# Nanobody design against a Myxococcales RidA family protein

The target is a RidA family protein from a Myxococcales bacterium.

Target sequence: MSKFAVVSTDVPAPIGPYSAAIATTGARTIYVSGQIAINPATQVFEDGDVASQTHMVMRNLGAVLRAGGATYSDLVKVTVYLRDMADFPAVNAIYGTYLSQPFPARATVQAAGLPRAAAVEIDGIAVVDA

Starting nanobody, numbered sequentially along the chain: QVQLVESGGGLVQAGGSLRLSCAASGLTGSIEMLGWFRQAPGKEREFVAAIFGSGKISYADSVKGRFTISRDNSKNTQYLQMNSLKPEDTAVYYCAAFVNYGSGADNFRTYWGQGTQVTVSS

All structures and binding effects here are model predictions, and experiments might show something different.

## CDR contacts with the target's loops and helices

Step 1 introduces A105P and D106I into the binder's CDR3, and the variant underperforms the starting design in silico. Both original residues hydrogen-bond through their backbones to target Q101, whereas the variant has no reliable pose. Proline restricts the backbone and isoleucine replaces a charge with a branched hydrocarbon, so either could disturb the loop. The starting design remains the template.

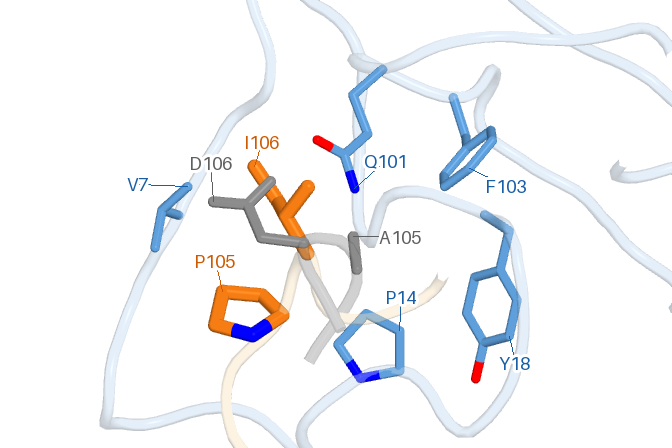
A105P and D106I, overlaid on the earlier pose near target P14, Y18 and Q101, with old side chains in gray, new ones in orange and target residues in blue. Dashes in these pictures mark polar contacts in a single prediction; the text goes by what most predictions agree on, which may be fewer bonds.

Step 2 pairs F52M in CDR2 with F98L in CDR3 and also underperforms. Binder F52 lies against target A51, A90, A93 and I94, and binder F98 against P17, A93 and G96. Flexible aliphatic chains may cover these surfaces less well than flat rings, but the pose is uncertain and neither mutation is tested alone.

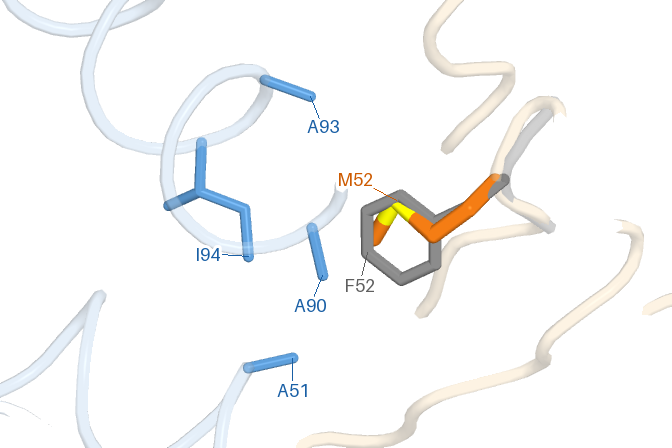
F52M beside target A51, A90, A93 and I94.

With K56N in CDR2 and F98V in CDR3, step 3 outperforms the template in silico. Binder position 56 gives up its salt bridge to target D87, and the smaller V98 packs against A93 alone. Binder M33 gains target I94, N107 hydrogen-bonds to the P14 backbone, and F108 trades I15 for P17, while the backbone bonds from A105 and D106 to target Q101 disappear. Removing the ring may let CDR3 settle differently, though the credit belongs to the pair. This variant becomes the template.

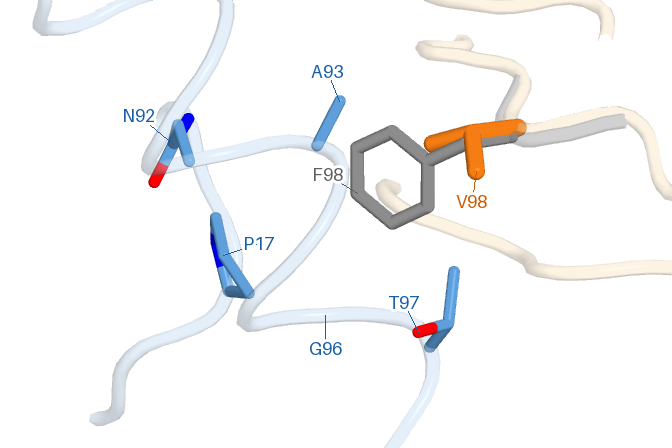
F98V among target P17, A93, G96 and T97.

In step 4, T110H in CDR3 underperforms by a wide margin. Binder T110 rests against T97 on a target helix, and with histidine there is no dependable pose. The imidazole ring is probably too bulky for a spot that suits a short side chain.

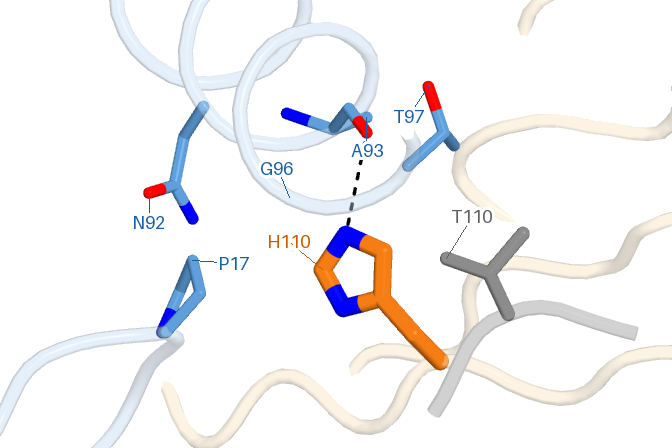
T110H near target A93, G96 and T97.

N100S, in step 5, performs about the same as the template and is not kept. The slight contact between this CDR3 residue and target I15 fades, and framework F47 loses its packing on target A51. Neither contact seems to matter much in this template.

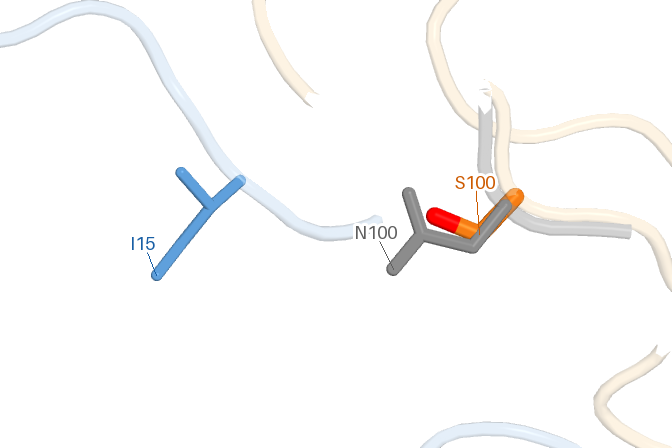
N100S next to target I15.

Step 6 combines M33F in CDR1, N56S in CDR2 and F108Y in CDR3, and it underperforms badly. In the template, binder M33 packs against target A93 and I94, F108 lies on G16 and P17, and N56 has no stable partner. The variant cannot be placed with confidence. A rigid ring at 33 or an added hydroxyl at 108 could crowd a close fit, but this step cannot separate the mutations.

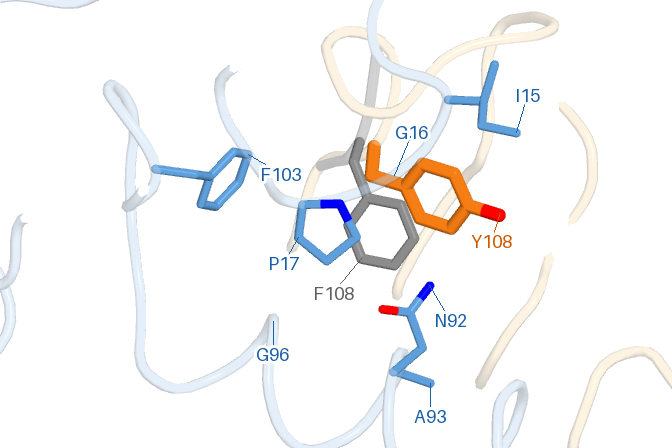
F108Y, overlaid on the earlier pose near target I15, G16, P17 and F103.

## CDR positions at the edge of the interface

Step 7 tests A105S alone and comes out level with the template, which stays unchanged. Neither alanine nor serine at this CDR3 position makes a lasting target contact, so the added hydroxyl appears to have nothing to bond with.

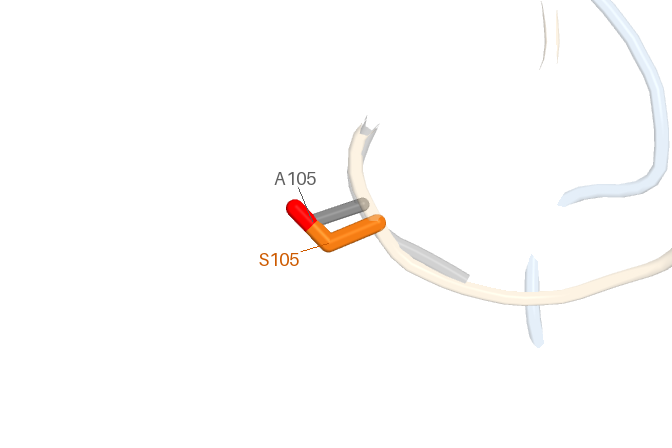
A105S, with no target residue close enough to be drawn.

Y59K in step 8 likewise makes little difference and is set aside. In CDR2, binder Y59 only grazes target D49 and S52, while K59 makes a backbone hydrogen bond to S52. That bond needs no particular side chain, which may explain why a ring and a charged chain fare alike.

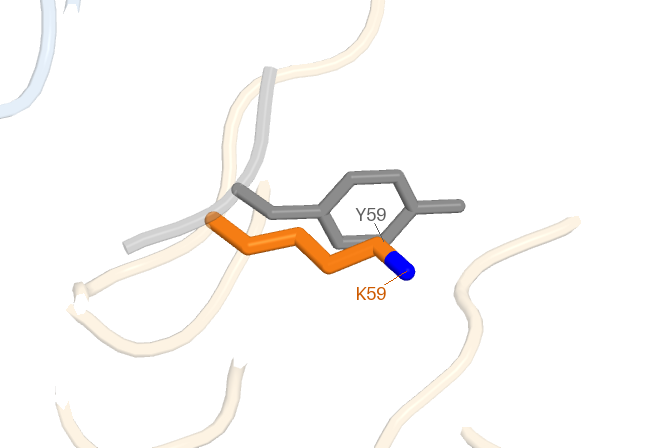
Y59K, with no target residue within drawing range.

Step 9, carrying M33P in CDR1 and S103Q in CDR3, strongly underperforms. Binder M33 packs on target A93 and I94, and S103 brushes the A13–I15 loop. No trustworthy pose remains. Proline lacks methionine's reach and may distort the backbone, although the longer glutamine could also contribute.

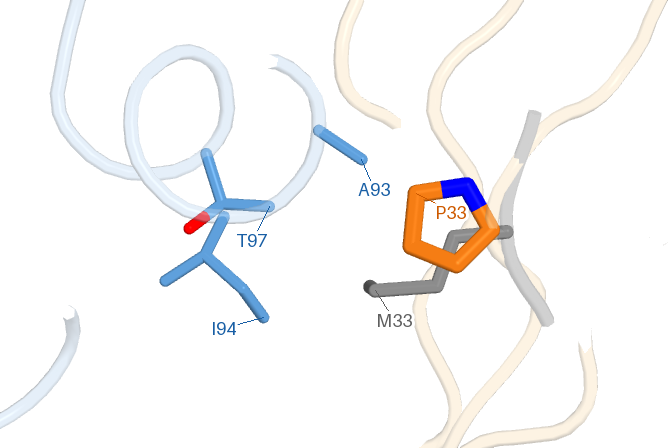
M33P, overlaid on the earlier pose beside target A93, I94 and T97.

## CDR3 and the surface around target P14, Q101 and F103

Step 10 brings together V98Q, A105S and N107Y, and it outperforms the template in silico by a large margin. Binder Q98 keeps the packing on target A93 and adds a hydrogen bond to its backbone, while S105 only skims Q101. Binder N107 had hydrogen-bonded to the P14 backbone. Y107 instead packs against target P14, Q101 and F103, hydrogen-bonds to the Y18 backbone, and bonds to Q101 through its own backbone.

The pose also shifts. Binder F52 gains target P89, and framework D61 makes a backbone hydrogen bond to D49. Binder M33 loses I94, and E44 loses its salt bridges to target R59 and R66, now simply packing on R59. Since A105S was neutral earlier, the likely sources of the gain are a ring that bridges two target loops and an amide that reaches the helix backbone, though neither is isolated. All three mutations enter the template.

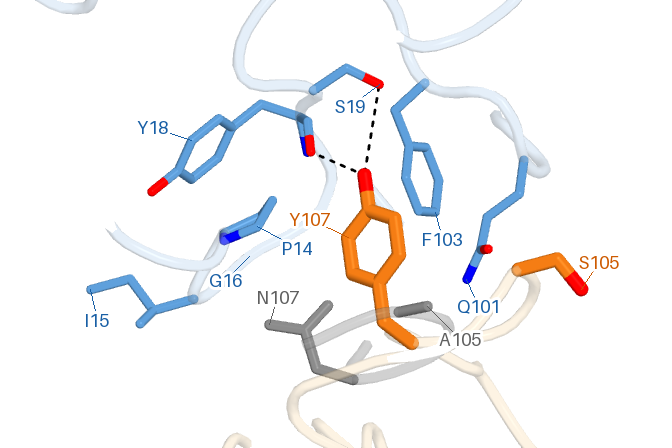
N107Y and A105S near target P14, Y18, Q101 and F103.

S105N, in step 11, roughly matches the new template and is not adopted. Asparagine touches target Q101 as lightly as serine does, consistent with a peripheral position that accepts several small side chains.

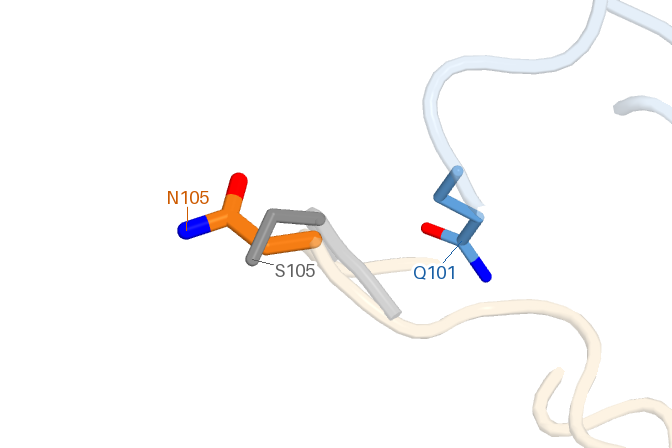
S105N beside target Q101.

In step 12, D106R and F108A together underperform severely. Binder D106 and F108 both make backbone hydrogen bonds to target Q101, and the F108 ring packs against G16, P17 and F103. The variant has no convincing pose. Alanine removes the ring and arginine reverses the charge at 106, and either could unseat CDR3.

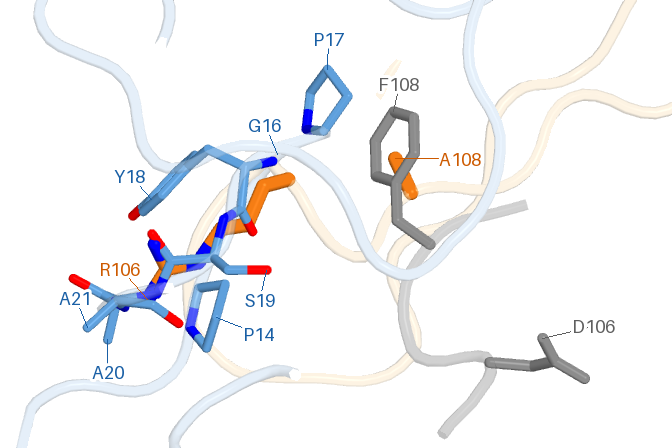
F108A and D106R, overlaid on the earlier pose near target P14, G16, P17 and Y18.

Step 13 makes F52W, G104Y and D106G, and again underperforms heavily. Binder F52 sits on target P89 and A90, G104 has no regular contact, and D106 bonds to Q101. The variant's placement is too uncertain to show new contacts. Tryptophan may be too large for the helix surface, or removing one glycine and adding another may reshape CDR3.

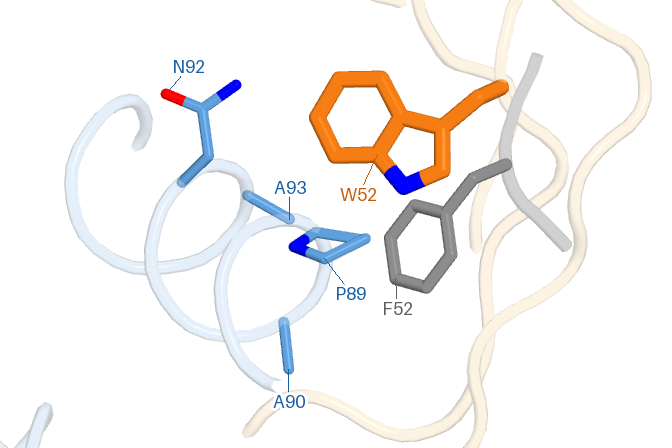
F52W against target P89, A90, N92 and A93.

F108R alone, in step 14, greatly underperforms the template. The phenylalanine's packing on target G16, P17 and F103 gives way to an unresolved pose. A flat, nonpolar ring suits glycine and proline surfaces, where a charged chain would probably be buried without a partner. The losses with tyrosine and alanine, although in combinations, also fit a specific need for phenylalanine.

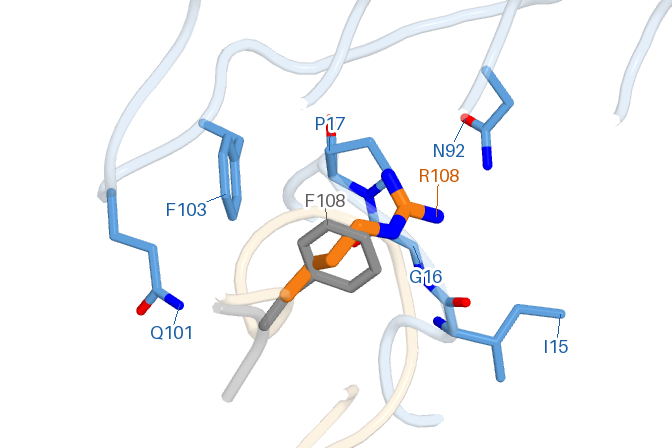
F108R, overlaid on the earlier pose near target G16, P17, Q101 and F103.

Step 15 pairs G102S with Y107F and performs on a par with the template, so neither is carried forward. Binder position 102 grazes target A13 in both forms. F107 keeps the packing on target P14, Q101 and F103 and adds Y18, but loses the hydrogen bonds to Y18 and Q101. Binder N100 gains one to the I15 backbone. The ring at 107 therefore seems more important than its hydroxyl, although the new contacts may be compensating.

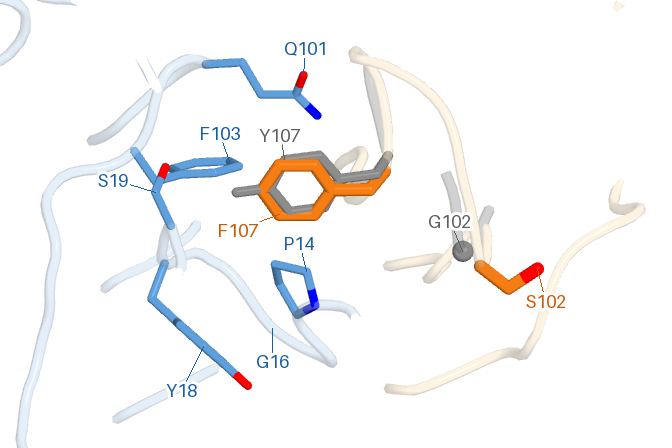
Y107F and G102S near target P14, Y18, Q101 and F103.

## CDR2 position 56

Step 16 tests N56S alone, and it outperforms the template in silico. Neither side chain holds a stable target contact, so the contacts do not explain the gain. The mutation is kept. Its result suggests that the loss in step 6 came from M33F or F108Y, although the template differed then.

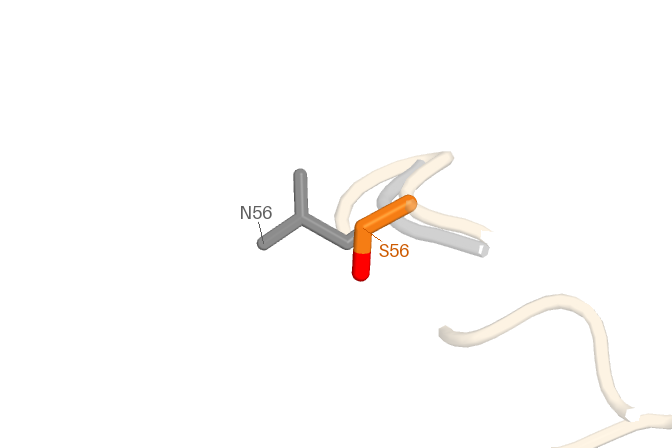
N56S, with no target residue near enough to be shown.

## The resulting complex

The best design is the step 16 variant, which carries K56S, F98Q, A105S and N107Y relative to the start. It far outperforms the starting nanobody in silico and has a confidently predicted interface.

Final sequence: QVQLVESGGGLVQAGGSLRLSCAASGLTGSIEMLGWFRQAPGKEREFVAAIFGSGSISYADSVKGRFTISRDNSKNTQYLQMNSLKPEDTAVYYCAAQVNYGSGSDYFRTYWGQGTQVTVSS

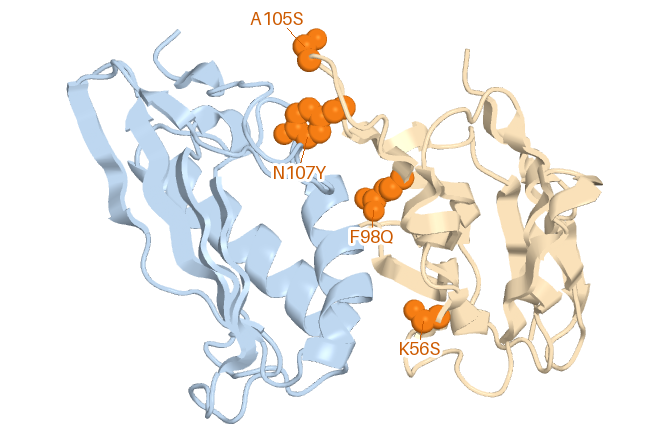
The whole final complex, with the target in pale blue, the binder in pale orange and side chains that differ from the start as orange spheres.

## What the target wants from a binder

On the target's loops, the predictions favor aromatic rings from CDR3. Binder F108 covers G16, P17 and F103, and either tyrosine or phenylalanine at 107 packs against P14, Q101 and F103. Alongside them, binder D106 hydrogen-bonds to target Q101 and N100 packs on I15.

On the helices, the predictions favor mostly nonpolar packing with a few hydrogen bonds to the backbone. Binder M33 and Q98 meet target A93, the glutamine also bonding to its backbone, and F52 covers P89 and A90. Framework F37, F47 and W112 cover target A51, H55, I94 and T97 between them. The starting salt bridges appear dispensable. Serine is preferred to asparagine at binder position 56, while 59, 100 and 105 tolerate the substitutions tried.

The clearest mutations to avoid are F108R and T110H, each strongly unfavorable on its own in the predictions. Every variant that replaces M33, F52 or D106 also underperforms, but always with other mutations present, so keeping those residues is a more tentative recommendation.